The starting design is a 115-residue nanobody that sits against helices and adjoining loops of its target, a segment of the human probable arginine--tRNA ligase, mitochondrial.

Target sequence: MQFGLLGTGFQLFGYEEKLQSNPLQHLFEVYVQVNKEAADDKSVAKAAQEFFQRLELGDVQALSLWQKFRDLSIEEYIRVYKRLGVYFDEYSGESFYREKSQEILQLL

Starting design: EVQLVESGGGLVQAGESLRLSCAASGSTSGITRMGWYRQPPGKQREGVAAIFKTGLIWYAESVKGRFAISKANAKNTVYLQMNSLRPEDTAVYYCKVLQGFNTYWGQGTQVTVSS

This is the structural model for those sequences.
């Protein structure tokens, strides 16, 4: 159900530009808004149920949207983590976070 | 800004039909869902039918099989065909439109079904 709500929420409230530039923040805003709307509107809950069923059945469009959410969010996380590594170097001389950032990049 | 104008309400006898329309005007780009709510006398407003930009259509169980929602995209207008009307369908019917994070409501149109 939660995955279906986020997918439906993006279709209703999402902006592609915001997803590309600030995926974690935008997806959070979308998730908050769709939960508020679903409490008031049974059609939104039904749409979320149907989106979740499409994911379970392997629907290509639903999976592609979910993959995009995940990929963009991971990219943003890595960028933030990389900046924390640079900041840590300024205070400690050698970066524990730099090594972790490189490990993450190799896994991607 | 989106402005919504409902029309088509009125007084009919049980078993008859009405067709409501809701015309959206103004900055209508990016509308993702159009739908109908109703508020029966002395009761809370309830959802009736919705049509999503994706083509998904939803109906409340109480109207399923009797009401049909449709959209004329070129006119930014949503319709509600209400067949086999019953006295319990008596309500003020409101159009609701979602455009991104913005919600717009019409002024409402009265539908009264006498027995």
């Amino acid at each position: 159900m939660q995955f279906g709500l986020l997918g439906t929420g993006f279709q209703l409230f999402g902006y592609e530009e915001k997803l590309q530039s600030n995926p974690l923040q935008h997806l959070f805003e979308v998730y908050v808004q769709v939960n508020k709307e679903a409490a008031d509107d049974k059609s939104v809950a039904k749409a979320a149920q149907e989106f979740f069923q499409r994911l379970e059945l392997g629907d290509v469009q639903a999976l592609s949207l979910w993959q995009k959410f995940r990929d963009l969010s991971i990219e943003e996380y890595i960028r933030v983590y990389k900046r924390l590594g640079v900041y840590f170097d300024e205070y400690s001389g050698e970066s524990f976070y730099r090594e972790k950032s490189q490990e993450i990049l190799q896994l991607l | 800004e989106v402005q919504l104008v409902e029309s088509g309400g009125g007084l009919v006898q049980a078993g008859e039909s009405l067709r409501l329309s809701c015309a959206a005007s103004g900055s209508t780009s990016g509308i993702t869902r159009m739908g109908w709510y109703r508020q029966p006398p002395g009761k809370q407003r309830e959802g009736v039918a919705a049509i999503f930009k994706t083509g998904l259509i939803w109906y409340a169980e109480s109207v399923k099989g009797r009401f049909a929602i449709s959209k004329a995209n070129a006119k930014n207008t949503v319709y509600l065909q209400m067949n086999s009307l019953r006295p319990e369908d008596t309500a003020v019917y409101y159009c609701k439109v979602l455009q991104g994070f913005n919600t717009y409501w019409g002024q409402g149109t009265q539908v009264t079904v006498s027995s």

Residues are numbered sequentially along each chain, not by an antibody scheme. All structures and effects described here come from computation, not from experiment.

The binder's Thr32, Arg33, Phe52 and Leu98 gather around target Leu12, while its Leu98 and Phe101 meet target Phe13. Binder Trp58 lies along target Lys42, Ser43 and Lys46, and binder Lys96 forms salt bridges with the target's acidic Glu37 and Asp41.

Each variant mutates the working design, meaning the best binder so far, and its mutations are carried forward only if predicted binding improves.

## Variant 1: positions 33 and 101

Leucine goes in place of Arg33 and tyrosine in place of Phe101. The arginine touches target Leu12, pairs with Asp41 and hydrogen-bonds to Ser43, while the phenylalanine rests on target Phe13, Tyr15, Glu29, Val30 and Gln33.

Carrying these mutations, the binder is predicted to interact far more strongly with the target, and it becomes the working design. Binder Leu33 keeps only target Leu12, binder Tyr101 keeps only target Phe13, and the framework's Tyr37 settles against target Asp41. Leucine may suit its nonpolar neighbour better than a charged side chain does, but the sparser contacts do not explain so large a gain.

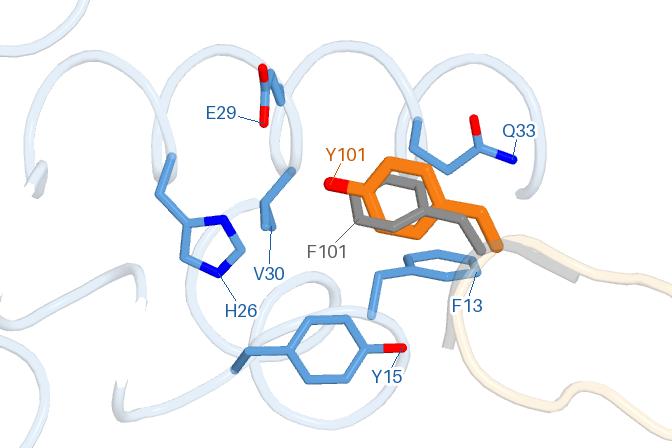
Tyrosine in place of Phe101, with the old side chain gray, the new one orange and target residues, including Phe13, Tyr15 and Gln33, blue. Here and below, any dashes link polar atoms that lie close in one sampled model; the text follows the consensus of the predictions, so the two can differ.

## Variant 2: positions 58 and 101

This variant has isoleucine in place of Trp58, which lies on target Lys42, Ser43 and Lys46, and lysine in place of Tyr101, which touches target Phe13.

Given this pair, it is expected to fall far short of the working design in binding. No reliable placement on the target emerges. Both mutations remove flat rings, whose broad surfaces a branched or charged chain probably cannot replace.

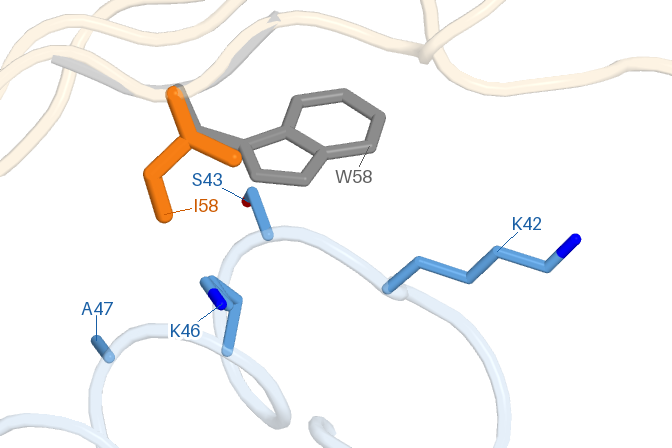
Isoleucine in place of Trp58, overlaid on the earlier pose near target Lys42, Ser43 and Lys46.

## Variant 3: positions 52 and 54

Here alanine stands in place of Phe52 and isoleucine in place of Thr54. The ring covers target Leu12, Ser43 and Ala47, and the threonine touches target Gln11.

In summary, predicted binding moves sharply downward. The bound arrangement is uncertain, but alanine could leave a hollow over the target, and isoleucine offers the glutamine no polar partner.

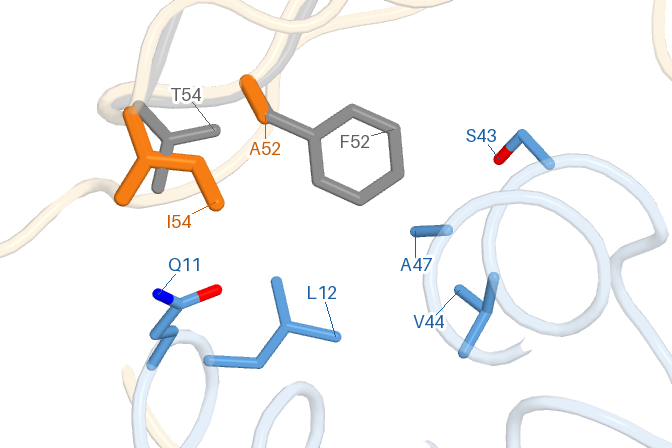
Alanine in place of Phe52 and isoleucine in place of Thr54, overlaid on the earlier pose near target Gln11, Leu12 and Ala47.

## Variant 4: positions 32 and 58

Tryptophan in place of Thr32 accompanies phenylalanine in place of Trp58. The threonine touches target Leu12 and hydrogen-bonds to its backbone, while the old tryptophan spans target Lys42, Ser43 and Lys46.

This variant should, by prediction, bind far less tightly than the working design. It finds no clear seat on the target, perhaps because a bulky ring cannot occupy the site of a small hydrogen-bonding residue.

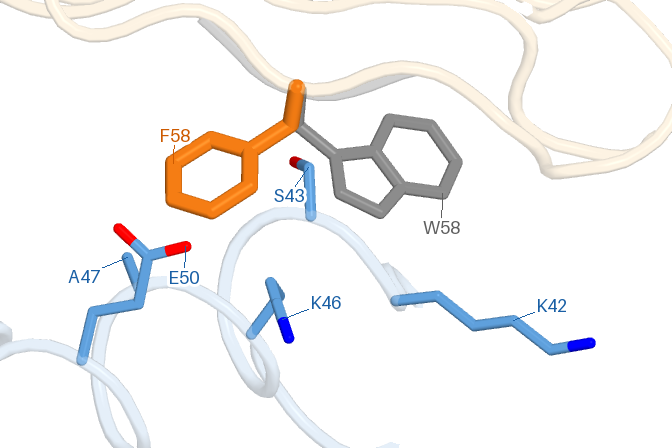
Phenylalanine in place of Trp58, overlaid on the earlier pose near target Ser43, Lys46 and Glu50.

## Variant 5: positions 101 and 103

The mutations are methionine in place of Tyr101, which rests on target Phe13, and serine in place of Thr103, which grazes target Glu37.

With both, the binder forms a weaker modelled interaction than the working design does. The methionine reaches target Phe13 and Gln33, and the serine makes no lasting contact. An aromatic ring may partner the target's phenylalanine better than a flexible chain, although the serine could also contribute.

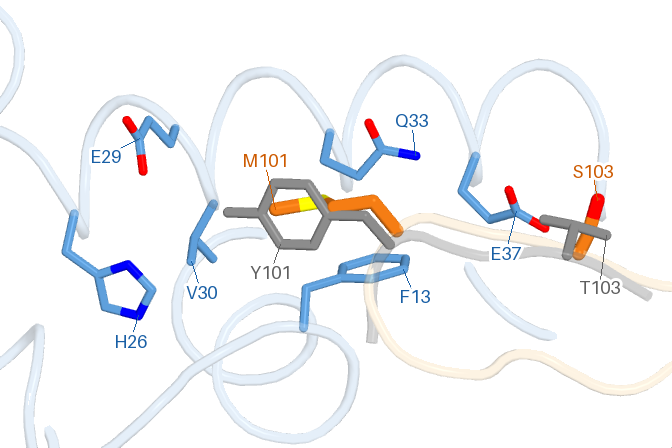
Methionine in place of Tyr101 and serine in place of Thr103, near target Phe13, Gln33 and Glu37.

## Variant 6: positions 32 and 100

Methionine goes in place of Thr32, which bonds to the backbone of target Leu12, and threonine in place of Gly100, which brushes target Leu12, Phe13 and Tyr15.

Given these mutations, the variant is expected to bind much less well than the working design. Its position is unresolved. Losing the hydroxyl at binder position 32 may matter, as may adding a side chain where glycine lets the loop turn freely.

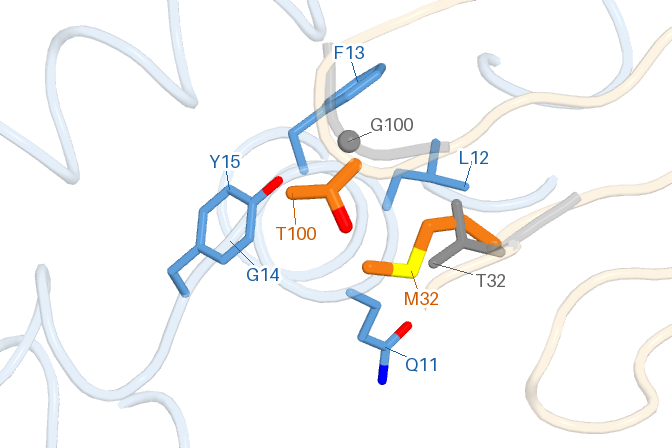
Methionine in place of Thr32 and threonine in place of Gly100, overlaid on the earlier pose near target Leu12, Phe13 and Tyr15.

## Variant 7: positions 98 and 101

Aspartate in place of Leu98 comes with phenylalanine in place of Tyr101. The leucine contacts target Leu12, Phe13 and Glu37, and the tyrosine also meets target Phe13.

The direction of predicted binding is steeply downward, with no dependable pose. Since the starting design docks with phenylalanine at 101, aspartate is the likelier cause: it would put a negative charge beside both nonpolar side chains and another acid.

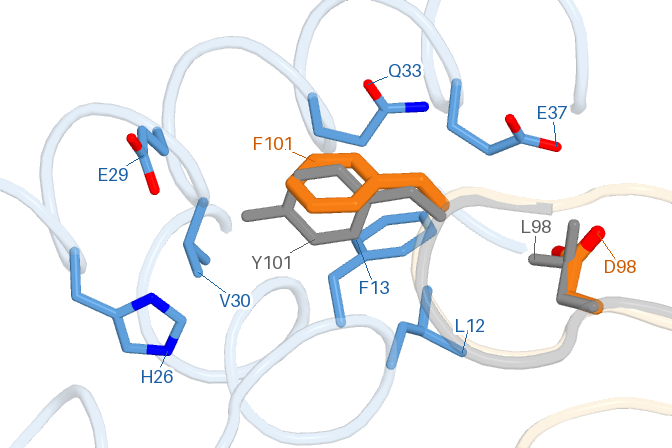
Aspartate in place of Leu98 and phenylalanine in place of Tyr101, overlaid on the earlier pose near target Leu12, Phe13 and Glu37.

## Variant 8: positions 32 and 100

This time alanine stands in place of Thr32 and glutamate in place of Gly100. The threonine bonds to the backbone of target Leu12, and the glycine skims target Leu12, Phe13 and Tyr15.

The variant should bind much less tightly than the working design, according to the computation, and its contacts cannot be trusted. Alanine is small but has no hydroxyl, and glutamate brings bulk and charge toward a nonpolar patch. Either could be responsible.

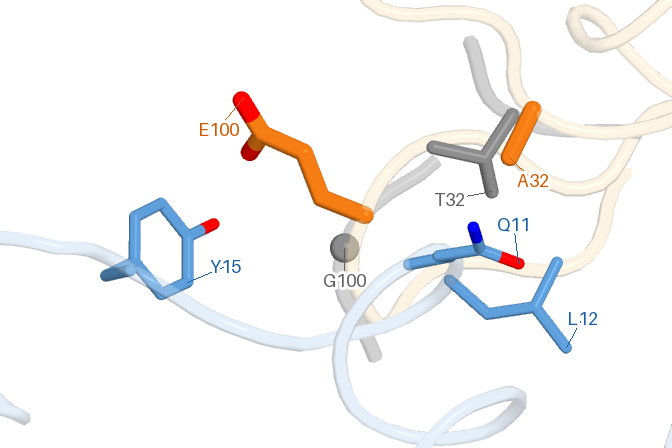
Alanine in place of Thr32 and glutamate in place of Gly100, near target Gln11, Leu12 and Tyr15.

## Variant 9: positions 52 and 103

The binder receives aspartate in place of Phe52, which covers target Leu12, Ser43 and Ala47, and alanine in place of Thr103, which only just reaches target Glu37.

Carrying these, it forms a far weaker predicted interaction than the working design. No convincing complex appears. Burying aspartate against leucine and alanine would strip water from a charge with little in return, a plausible source of the loss.

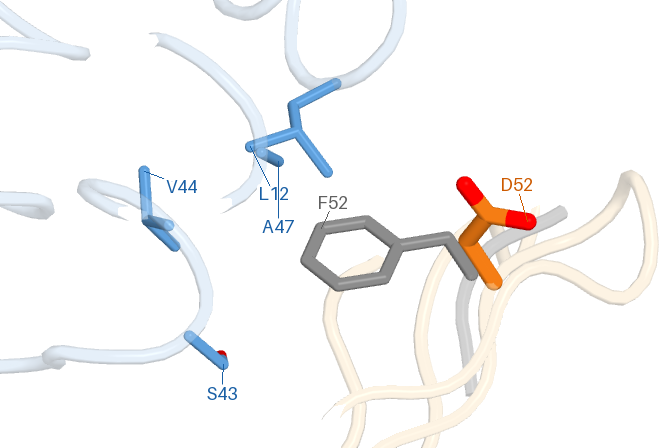
Aspartate in place of Phe52, overlaid on the earlier pose near target Leu12, Ser43 and Ala47.

## Variant 10: positions 33 and 56

Phenylalanine goes in place of Leu33, which leans on target Leu12, and valine in place of Leu56, which leans on target Ala47.

With this pair, expected binding falls well short of the working design's, and the docking is uncertain. Both positions remain hydrophobic, so shape is the likely issue: the ring may crowd its site, or the shorter valine may fail to reach.

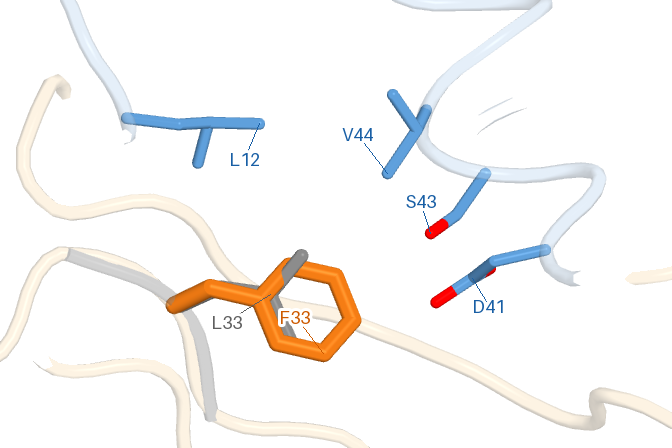
Phenylalanine in place of Leu33, overlaid on the earlier pose near target Leu12, Asp41 and Val44.

## Variant 11: positions 58 and 101

Asparagine in place of Trp58 joins methionine in place of Tyr101. The tryptophan lies along target Lys42, Ser43 and Lys46, and the tyrosine against target Phe13.

In short, computed binding goes down. The asparagine hydrogen-bonds to the backbone of target Ser43 and touches Lys46, while the methionine meets target Phe13, Glu29 and Gln33. Binder Lys64 also comes close to target Lys46. Repulsion between these like charges, together with lost aromatic surface, may outweigh the new contacts.

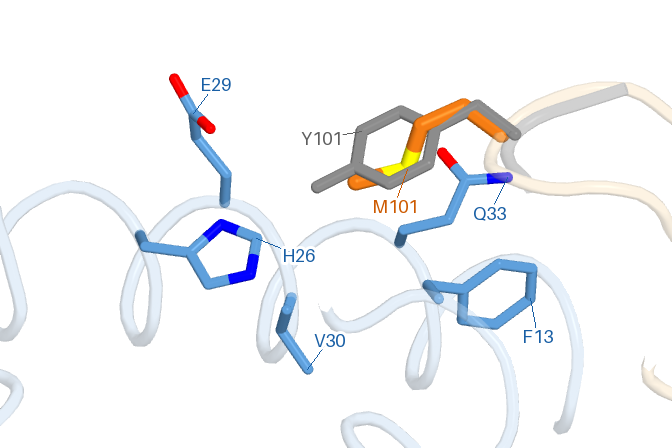
Methionine in place of Tyr101, near target Phe13, Glu29 and Gln33.

## Variant 12: positions 50 and 52

This variant has histidine in place of Ala50, which grazes target Ser43, and methionine in place of Phe52, which covers target Leu12, Ser43 and Ala47.

It should, by prediction, bind more tightly than the working design, and both mutations are kept. The binder shifts, with the histidine hydrogen-bonding to target Ser43 and the methionine lying on target Thr8, Gln11 and Leu12. New hydrogen bonds join binder Tyr37 to target Ser43, binder Lys53 to the backbone of target Gly14, and binder Thr54 to target Gln11.

In exchange, binder Thr32 loses its backbone bond, and binder Leu56 and Trp58 leave target Ala47 and Lys42, respectively. Flexible methionine may preserve nonpolar cover while allowing a pose with better polar pairing, though its effect cannot be separated from the histidine's.

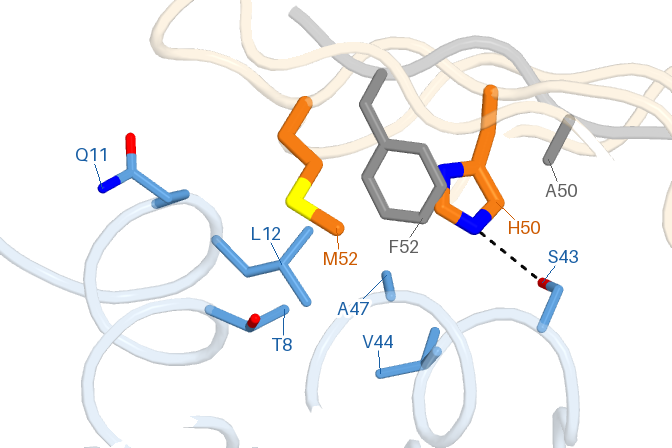
Histidine in place of Ala50 and methionine in place of Phe52, near target Thr8, Gln11, Leu12 and Ser43.

## Variant 13: positions 53 and 58

Serine goes in place of Lys53 and tyrosine in place of Trp58. The lysine runs along target Gln11, Leu12 and Phe13 and bonds to the Gly14 backbone. The tryptophan now rests on target Ser43, Lys46 and Ala47 and hydrogen-bonds to Glu50.

Carrying this pair, the binder has a much weaker modelled interaction than the working design, with no settled orientation. Serine probably lacks lysine's reach, and tyrosine may not reproduce the larger ring's fit.

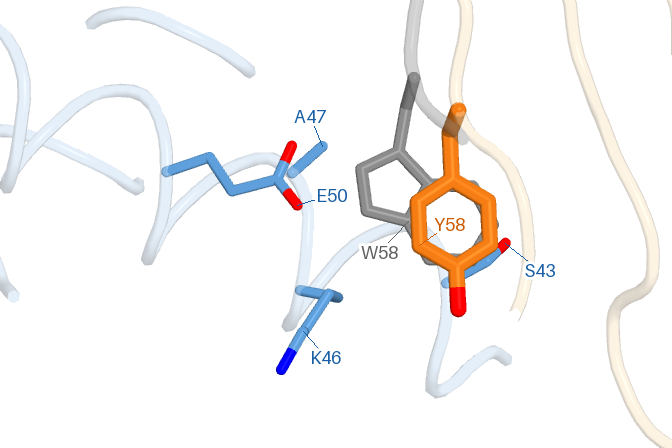
Tyrosine in place of Trp58, near target Ser43, Lys46, Ala47 and Glu50.

## Variant 14: positions 32 and 54

Serine stands in place of both Thr32, which touches target Leu12, and Thr54, which touches and hydrogen-bonds to target Gln11.

Given these mutations, the variant is expected to surpass the working design in binding, and it takes over that role. Binder Ser32 regains the bond to the backbone of target Leu12 and contacts target Phe13. Binder Ser54 keeps its predecessor's contacts, and both it and binder Lys53 add backbone-to-backbone hydrogen bonds with target Gln11. Shedding methyl groups while keeping hydroxyls probably lets the chains draw closer.

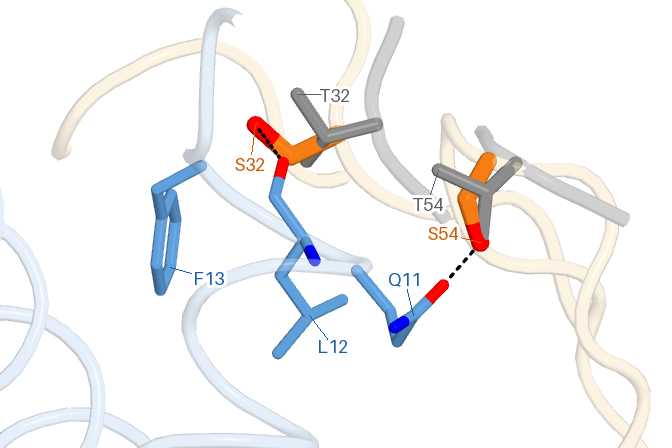
Serine in place of Thr32 and of Thr54, near target Gln11, Leu12 and Phe13.

## Variant 15: positions 33 and 59

The mutations are asparagine in place of Leu33, which leans on target Leu12, and glutamine in place of Tyr59, which brushes target Glu50.

Overall, predicted binding heads sharply downward. The asparagine still touches target Leu12, but the glutamine has no steady partner. Binder Ser32 and Lys53 lose target Phe13, and binder Tyr37 loses its bond to target Ser43. A polar amide may be a poor match for the target's leucine, loosening the surrounding interface.

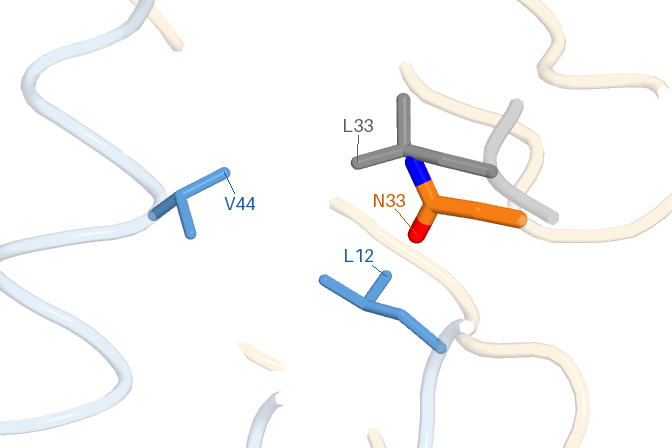
Asparagine in place of Leu33, near target Leu12 and Val44.

## Variant 16: positions 53 and 96

Tryptophan in place of Lys53 accompanies tyrosine in place of Lys96. The first lysine follows the target from Gln11 to Tyr15, and the second forms salt bridges with target Glu37 and Asp41.

This variant should bind far less tightly than the working design, the computation suggests, and it cannot be placed reliably. Neutral tyrosine cannot make those salt bridges, and tryptophan may be too broad for a path that suits lysine.

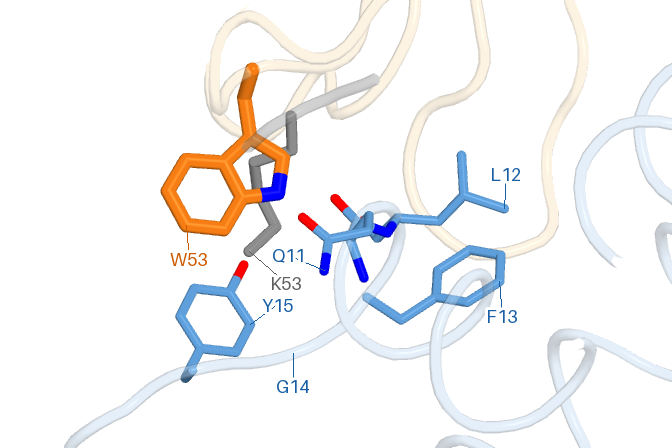
Tryptophan in place of Lys53, overlaid on the earlier pose near target Gln11 through Tyr15.

## Variant 17: positions 32 and 50

Isoleucine goes in place of Ser32, which bonds to the backbone of target Leu12 and touches Phe13, and glutamine in place of His50, which bonds to target Ser43.

With these, the binder's predicted interaction is far weaker than the working design's, and its geometry is unclear. Isoleucine adds branching and removes the hydroxyl, which likely hinders a close approach, while glutamine may not hold the histidine's bond.

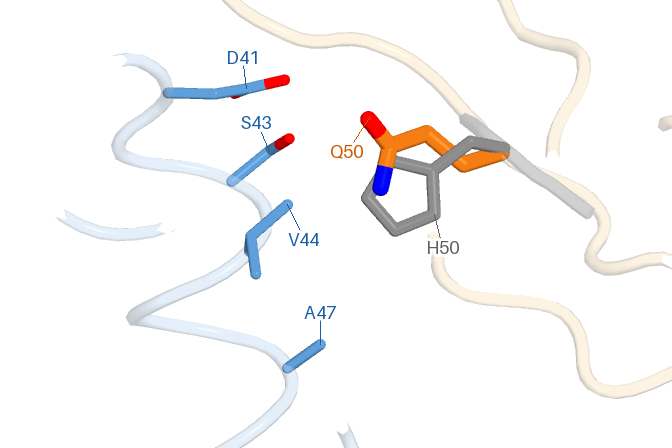
Glutamine in place of His50, overlaid on the earlier pose near target Asp41, Ser43 and Val44.

## Variant 18: positions 52 and 100

Here arginine stands in place of Met52, which lies on target Thr8, Gln11 and Leu12, and serine in place of Gly100, which skims target Phe13.

Given both, the variant is expected to trail the working design in binding by a wide margin. No well-defined complex results. As with aspartate earlier, charge at binder position 52 may be unwelcome beside target Leu12, though losing the glycine could matter too.

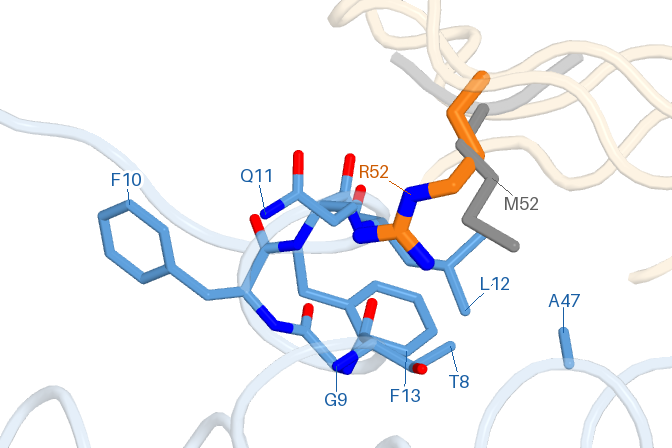
Arginine in place of Met52, overlaid on the earlier pose near target Thr8, Gln11 and Leu12.

## Variant 19: positions 32 and 59

Lysine goes in place of both Ser32 and Tyr59. The serine bonds to the backbone of target Leu12 and touches Phe13, and the tyrosine grazes target Glu50.

In summary, the direction of computed binding is steeply downward. Binder Lys32 touches target Phe13 and hydrogen-bonds to target Tyr15 but gives up the backbone bond, while binder Lys59 scarcely reaches target Glu50. A bond from a long, mobile chain seems a poor substitute for serine's close fit.

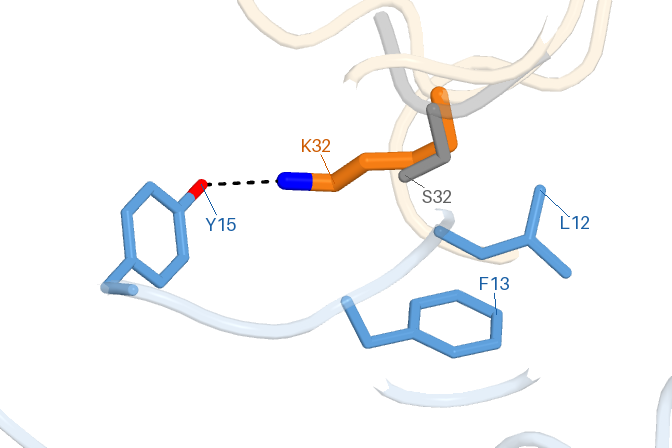
Lysine in place of Ser32, near target Leu12, Phe13 and Tyr15.

## What the target wants from a binder

The best design overall is variant 14, predicted to bind far better than the start, with a confidently modelled interface. It carries forward Ser32, Leu33, His50, Met52, Ser54 and Tyr101.

Final design: EVQLVESGGGLVQAGESLRLSCAASGSTSGISLMGWYRQPPGKQREGVAHIMKSGLIWYAESVKGRFAISKANAKNTVYLQMNSLRPEDTAVYYCKVLQGYNTYWGQGTQVTVSS

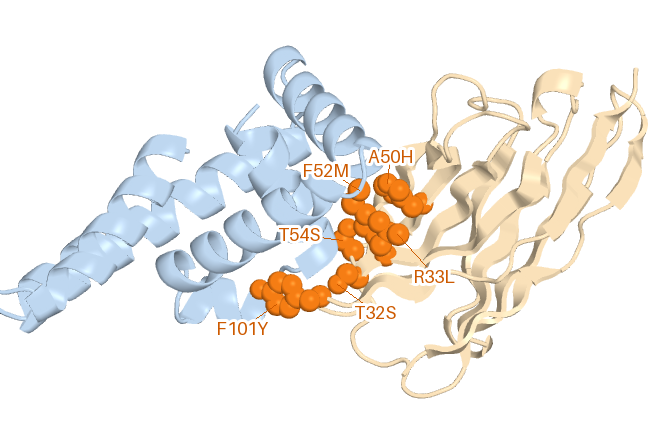
The whole final complex, with the target pale blue, the binder pale orange and side chains that differ from the start as orange spheres.

Because mutations come in pairs, preferences at single positions remain inferences. The predictions favor a binder that covers target Leu12 and Phe13 with nonpolar side chains while hydrogen-bonding to the backbone around them. Binder Leu33, Met52 and Leu98 supply the cover. Small hydroxyl-bearing residues at binder positions 32 and 54, together with the long, slender Lys53, supply the bonds.

Around this centre, the predictions favor a positive charge at binder position 96 for target Glu37 and Asp41, and hydrogen-bonding rings at binder positions 37 and 50 for target Ser43. They also favor tryptophan at 58 against the target helix bearing Lys46 and Glu50, where binder Lys64 adds a salt bridge to the glutamate. An aromatic residue seems preferable at binder position 101, whose tyrosine ends up on target Gln33 and Lys36.

The same predictions argue against charge at binder positions 52 and 98, a polar or bulkier residue at 33, anything large or lacking a hydroxyl at 32, a smaller residue at 58, and any side chain in place of Gly100.